Student: A tryptophan sits on one strand of this site on bacterial serine--tRNA ligase, offering a broad aromatic surface to a binder.

The target sequence is: MIRQHQFTKVELVSVTTPEQSSAEHERMLGCAEAVLQKLELPYRVMTLCTGDMGFASRKTFDIEVWLPGQDRYREISSCSVCGDFQARRMNARYRPAEGKGTRFVHTLNGSGVAVGRALVAVLENYQEADGSIRVPDALKPYMGGLERIARS

The starting nanobody is: QVQLQESGGGLVQAGGSLRLSCTTSGFTSSKPAGSWFRQAPGEEREFVGAINSDGSRTDYADSVKGRFTISRDNAKNTFYLQMNSLKTEDTAVYYCAAVNGARPRRSNLKPWARWGQGTQVTVSS

In silico complex, binder last:
Amino acid sequence: MIRQHQFTKVELVSVTTPEQSSAEHERMLGCAEAVLQKLELPYRVMTLCTGDMGFASRKTFDIEVWLPGQDRYREISSCSVCGDFQARRMNARYRPAEGKGTRFVHTLNGSGVAVGRALVAVLENYQEADGSIRVPDALKPYMGGLERIARS
Amino acid sequence: QVQLQESGGGLVQAGGSLRLSCTTSGFTSSKPAGSWFRQAPGEEREFVGAINSDGSRTDYADSVKGRFTISRDNAKNTFYLQMNSLKTEDTAVYYCAAVNGARPRRSNLKPWARWGQGTQVTVSS
């Protein structure tokens, strides 16, 4: 049995103009999806929207990986658009090329793929009937070409 | 959100051919892995075949190997089941399924997959 180590997620903050915020949100999602696609792990993307009276809505992509041993999806990454909430509190502004004055920037929060949960997802989705773990093709170069992790 | 639509079912004589299509929508930046299952009256749904997201890998149930071929056209968000040398035993409702990131699966229904509504295939003798 492979011993699991727990790791903290890497958290990222992106700062954009309001006009660039949606494209950056999709780019962050695409980066997280690419990891799961290369590992060939089943996943889904949930879109969550929250609002507050007098404030801009928060939009979040919540990326969930399938864990067959737990018979459920579990969060593995997320990407949120926060609008100008954080910029207003920090008074973070920029001067547009046209027009007068300054405008608040937008912020986005993202997490990288949680490494510990990715490991669990590989172990559970790649387990063979004899209890061995097939190595995902994407990981073989980093494991010296190893095809299988033996059962114990 | 995520939607799948099968088409191309119908009545065909034994020995004939039929091509089923599955059009997908609601998958954003990625192309899903696709699979086909079938269910005859009074039977459990059984695996027919699967194809990964770029079409480089396929898998088939033993009962259809050599007769059925799965392919895809990612520009059209569509994958296909070409069924040749049809037998009366192939009579069933055919379902497509799709999921992000998965590799093809050989044998079992996958509760995490998204499913179409099904299309009837009837093979007469």

How do they meet?

Tutor: The structures, and every verdict on whether binding rises, falls or holds, are computed rather than measured. Numbering runs sequentially along each chain, without an antibody scheme. In the binder's CDR3 loop, Pro111 and Trp112 rest against that tryptophan, target Trp66. Binder Asn100 and Gly101 pair their backbones with those of target Tyr43 and Leu41, while binder Ala102 touches target Pro42. CDR1 and CDR2 add polar contacts.

Student: Which direction does affinity move with the first step, R103T/W112T?

Tutor: It is predicted to stay put. Binder position 103 gives up contact with target Glu40 and Arg134, but also stops holding a positive charge beside that arginine. Binder Thr112 still reaches target Trp66, though not Tyr73. Losses and relief may cancel. The start remains the parent, the best design so far.

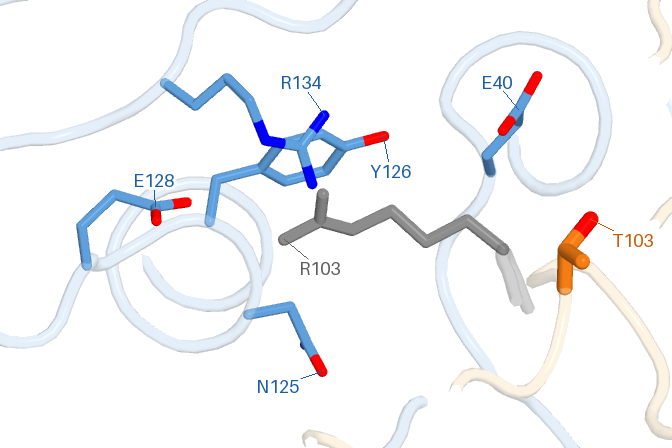
R103T near target Glu40 and Arg134, with the old side chain gray, the new one orange and target residues blue. Dashes in these pictures mark polar contacts in a single prediction; some don't hold up in repeat predictions, and the text doesn't count them.

Student: What's the binding outcome of S29Y/A102I?

Tutor: No meaningful shift is predicted, so the parent stays. In CDR1, Ser29's hydrogen bond to target Glu33 gives way to a tyrosine that only grazes the helix. Binder Ile102 keeps alanine's nonpolar contact with target Pro42, although neighboring binder Gly101 loses its backbone bond.

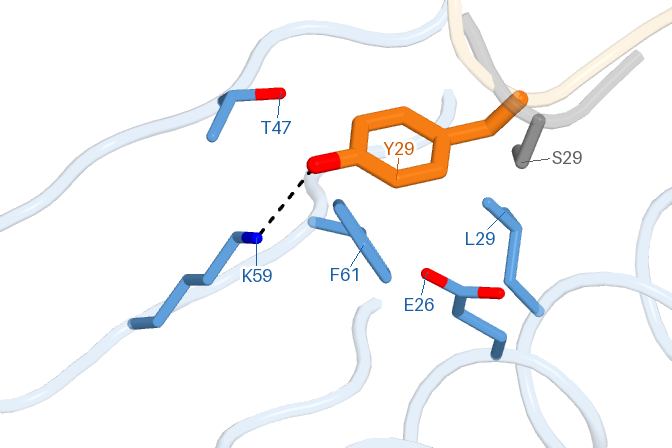
S29Y near target Glu26 and Leu29, with the old binder laid onto the new pose.

Student: After V99L/N100V, how well does this binder bind?

Tutor: Less well than before, by prediction. Binder Val99 only brushes target Pro42 and Tyr43 in the parent, whereas Asn100 is paired with that strand. The variant cannot be placed reliably on the target, so contacts don't reveal which edit is responsible.

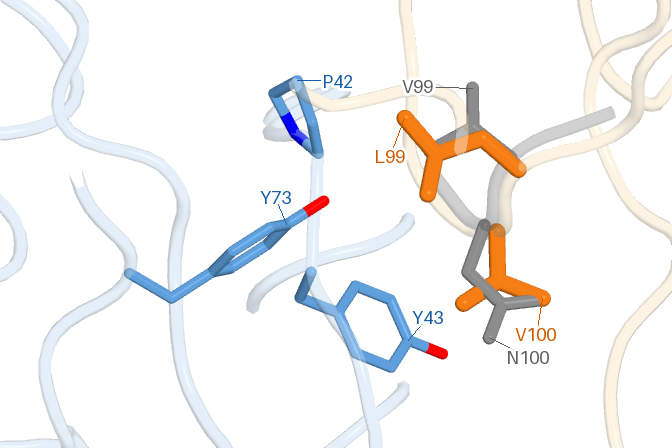
V99L/N100V beside target Pro42, Tyr43 and Tyr73.

Student: Is it true that R57I/G101L would leave binding unaffected?

Tutor: No, binding is expected to drop, and no dependable arrangement emerges. Isoleucine cannot make the salt bridges that CDR2's Arg57 forms with target Glu40 and Asp137. Leucine adds bulk where binder Gly101 approaches the target backbone. Either could hurt.

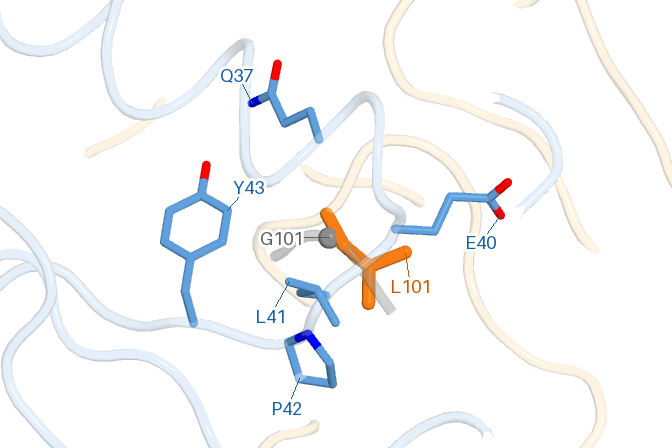
G101L near target Glu40, Leu41 and Tyr43.

Student: Gain, loss or no change from N100F/L109E?

Tutor: A predicted loss, with the binder's placement uncertain. Binder Leu109 has no lasting target contact in the parent, which casts suspicion on the large ring replacing Asn100 beside target Tyr43. Still, the new charge at 109 could disturb the loop.

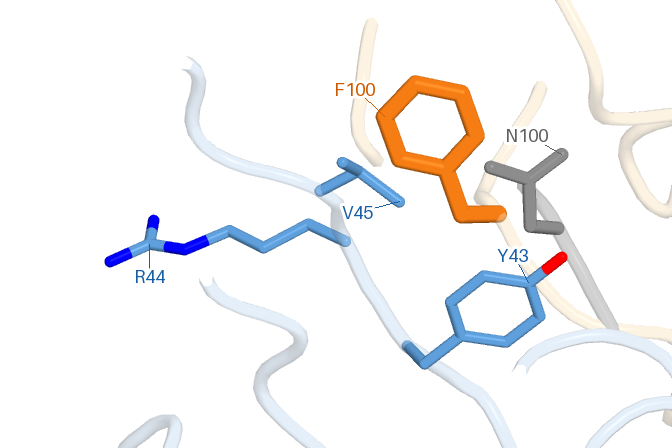
N100F beside target Tyr43, Arg44 and Val45.

Student: Which way does affinity move with N100W/A102H?

Tutor: Downward, in the prediction. Both edits put rings where the parent's CDR3 lies close to target Pro42 and Tyr43. Crowding is plausible, but there is no trustworthy structure to confirm it.

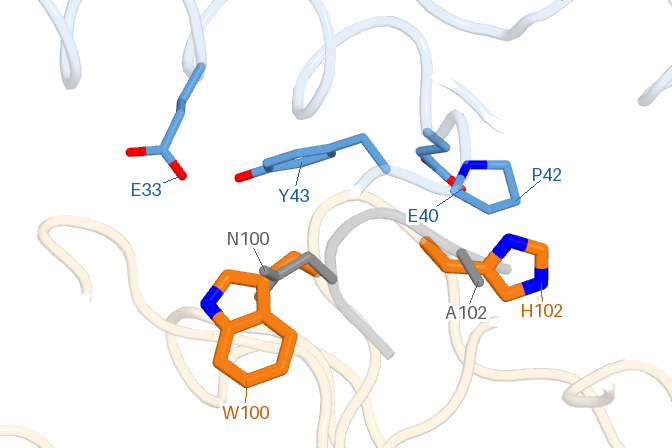
N100W/A102H near target Glu40, Pro42 and Tyr43.

Student: What's the outcome of N100I/W112I?

Tutor: No meaningful shift in computed binding, so neither edit is kept. Binder Ile100 retains the backbone bond and packing with target Tyr43, suggesting that asparagine's amide is dispensable. Binder Ile112 stays on target Trp66 and trades Tyr73 for Pro42, so a smaller hydrophobic side chain seems adequate there.

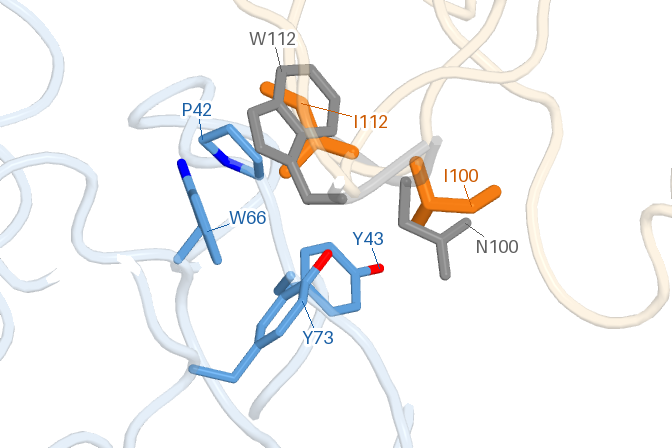
N100I/W112I with target Pro42, Tyr43, Trp66 and Tyr73.

Student: After A102R alone, how well does it bind?

Tutor: Probably far less well; the prediction finds no convincing way to seat it. A methyl group against target Pro42 becomes a long, charged side chain, which likely suits that close nonpolar contact poorly.

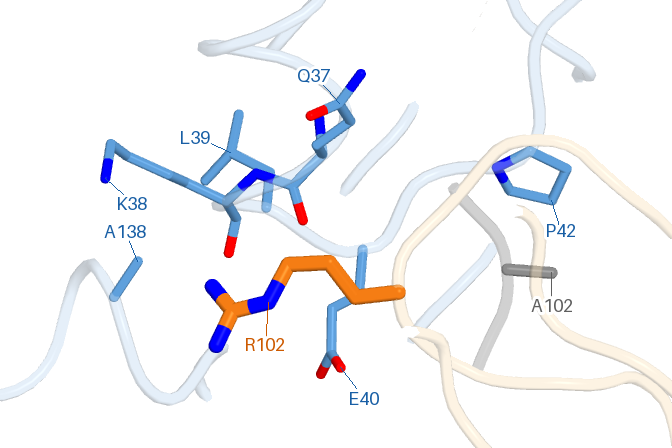
A102R laid onto the earlier design's pose, near target Lys38, Glu40 and Pro42.

Student: Is it true that S53W/P111Y would leave binding unaffected?

Tutor: No, predicted binding rises, and this becomes the parent. Binder Tyr111 keeps the contact with target Trp66, reaches Pro42 and makes a backbone hydrogen bond to Tyr73. Binder Asn108 also bonds to target Asp71, and binder Ala113 meets target Arg44. Position 53, in CDR2, has no stable target contact before or after, but this step cannot separate the two edits.

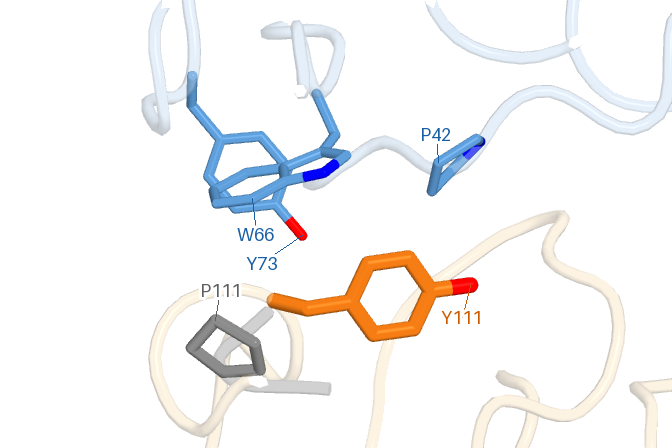
P111Y among target Pro42, Trp66 and Tyr73.

Student: Gain, loss or no change from N100E?

Tutor: A large predicted loss, leaving no reliable bound structure. Binder Asn100 lies against target Tyr43, backbone to backbone. A carboxylate there may be partly stripped of water without a compensating partner.

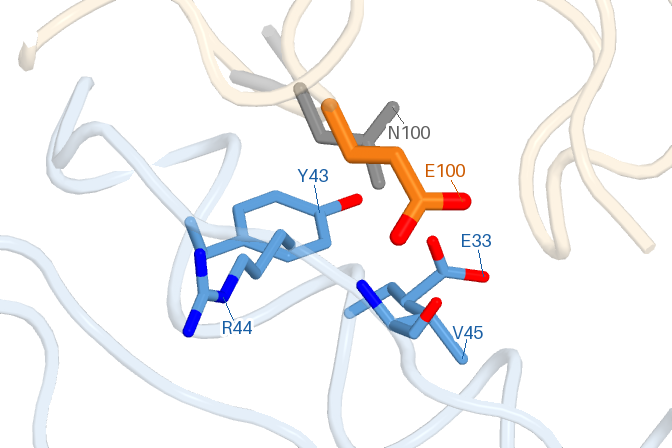
N100E laid onto the earlier design's pose, near target Glu33, Tyr43 and Arg44.

Student: Which direction does affinity take with P32Y/R114Y?

Tutor: Upward, as modelled, and both edits carry forward. Binder Arg114 only skims target Val45 and Met46, whereas tyrosine lies against target Arg44 and hydrogen-bonds to Val45's backbone. A neutral ring plausibly suits that arginine better than another positive charge. CDR1's Tyr32 makes no sustained contact, yet may contribute: binder Thr28 now meets target Glu33, as binder Ser29 and Ser30 lose their bonds to it.

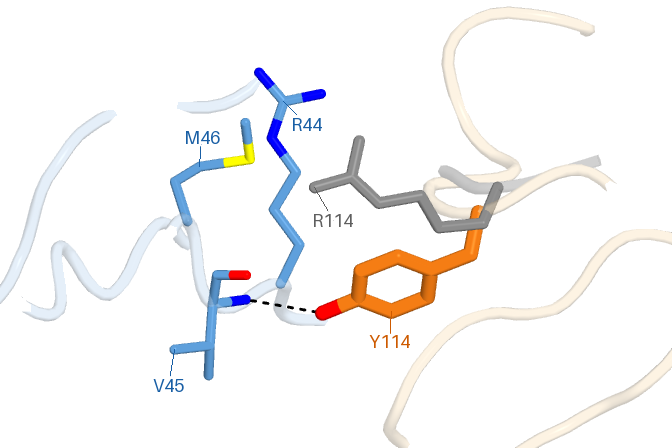
R114Y beside target Arg44, Val45 and Met46.

Student: What's the binding outcome of Y111P?

Tutor: A predicted improvement, making a new parent. The restored proline lets go of target Pro42 but keeps Trp66 and the backbone bond to Tyr73, so that bond needs no tyrosine at 111. Binder Ala102 gains backbone pairing with target Leu41, and binder Lys31 meets target Gln37. Proline's rigidity may help shape the loop. This also hints that S53W mattered earlier, though the surrounding sequence has since changed.

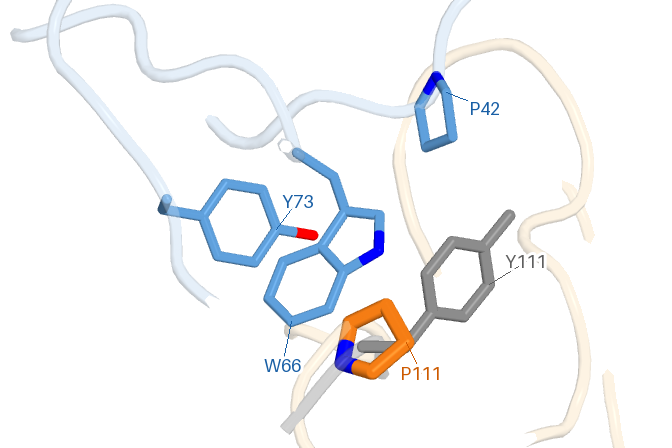
Y111P with target Pro42, Trp66 and Tyr73.

Student: After R103N/P111Y, how well does it bind?

Tutor: Less well, the prediction says. Binder position 103 goes from a faint touch on target Pro42 to no steady contact. Binder Tyr111 regains that proline, but binder Ala102 loses its pairing with target Leu41, and binder Lys31 leaves target Gln37. That largely reverses the previous step, so the tyrosine may be enough to explain it.

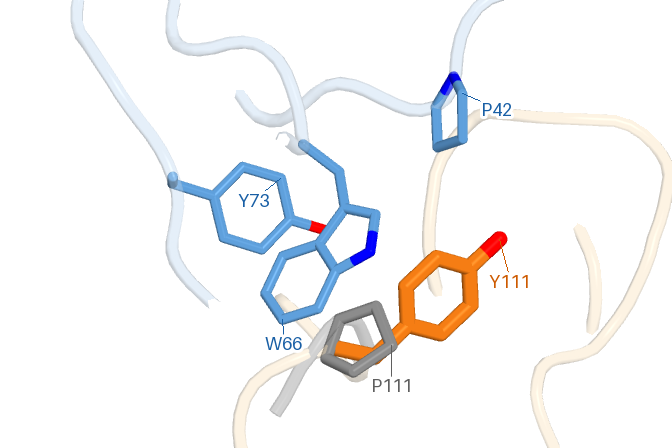
P111Y beside target Pro42, Trp66 and Tyr73.

Student: Would G101L on its own leave binding unaffected?

Tutor: No, computed binding drops sharply. Leucine touches target Gln37, Glu40 and Leu41, where glycine makes only light contact, yet binder Ala102 loses its backbone bond to target Leu41. The side chain probably wedges the loop out of position, so added contact need not mean a better fit.

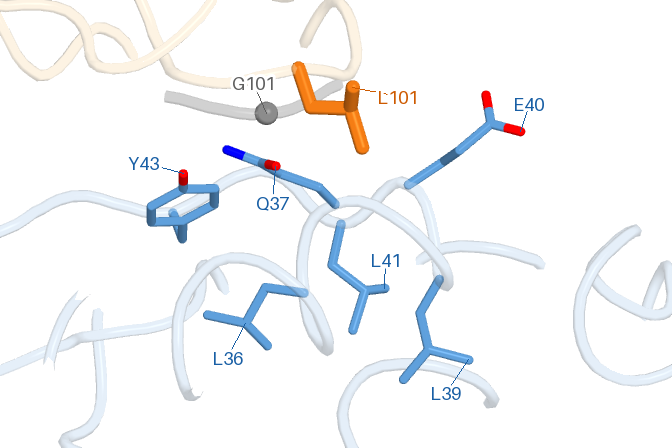
G101L among target Gln37, Glu40 and Leu41.

Student: Gain, loss or no change from W53Y/Y114W?

Tutor: Essentially no predicted change, and the parent stays. Binder Trp114 leans on target Arg44 without tyrosine's bond to the Val45 backbone, which binder Asn100 now bonds to instead, perhaps compensating. Binder position 53 gives up only glancing contact with target Gln37 and Glu40.

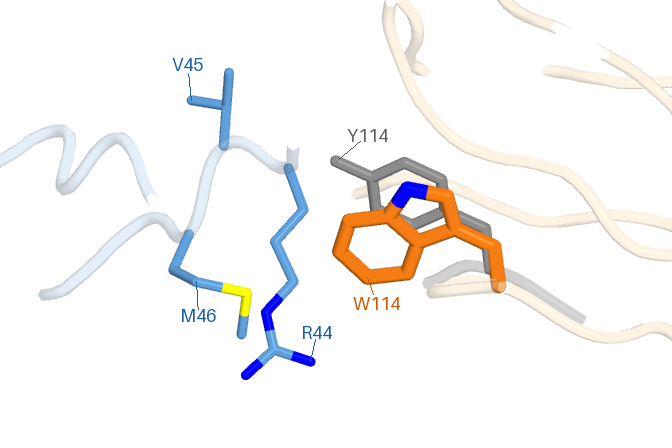
Y114W beside target Arg44, Val45 and Met46.

Student: Where does affinity move with R106Y?

Tutor: Nowhere much, by prediction. Binder Arg106 has no regular partner on the target, while tyrosine reaches target Pro68. Meanwhile binder Asn108 loses its bond to target Asp71, possibly an even trade. The edit is not kept.

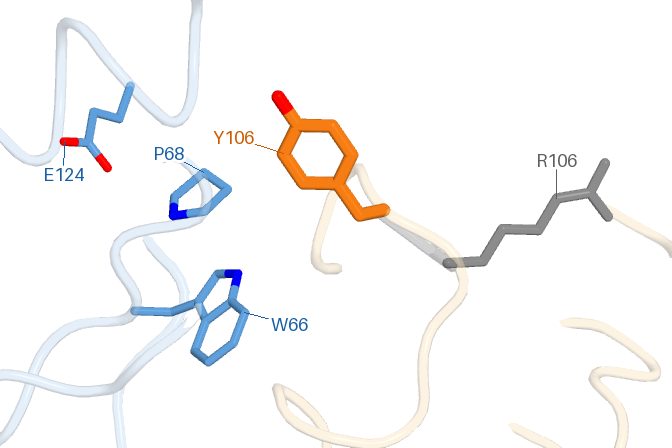
R106Y near target Trp66, Pro68 and Glu124.

Student: Which design is best overall?

Tutor: The parent produced by Y111P, which differs from the start by P32Y/S53W/R114Y. It is predicted to bind far better than the start, with moderate confidence in its interface.

Its sequence is: QVQLQESGGGLVQAGGSLRLSCTTSGFTSSKYAGSWFRQAPGEEREFVGAINWDGSRTDYADSVKGRFTISRDNAKNTFYLQMNSLKTEDTAVYYCAAVNGARPRRSNLKPWAYWGQGTQVTVSS

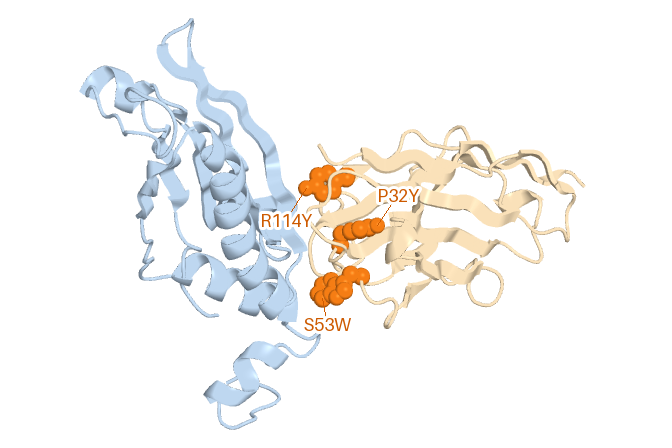
The whole final complex, with the target pale blue, the binder pale orange and the P32Y/S53W/R114Y side chains as orange spheres.

Student: So what does this target want from a binder?

Tutor: The predictions favor a CDR3 running along the target from Leu41 to Val45, with binder positions 100 and 102 pairing backbones with target Tyr43 and Leu41. They favor asparagine at 100, glycine at 101 and alanine at 102, with isoleucine tolerated at 100 or 102 in paired edits.

Further along, they favor binder Pro111 against target Trp66, and an aromatic residue at 114 beside target Arg44 and Val45. Binder Asn108 and Lys110 supply polar partners for target Asp71, as binder Arg57 does for target Glu40. Aromatics at binder 32, 53 and 114 all arrive in paired edits, so their separate shares are unknown.

Above all, the predictions argue against glutamate at binder 100, leucine at 101 and arginine at 102, and more tentatively against large rings at 100: charge or bulk seems costly where the two backbones meet.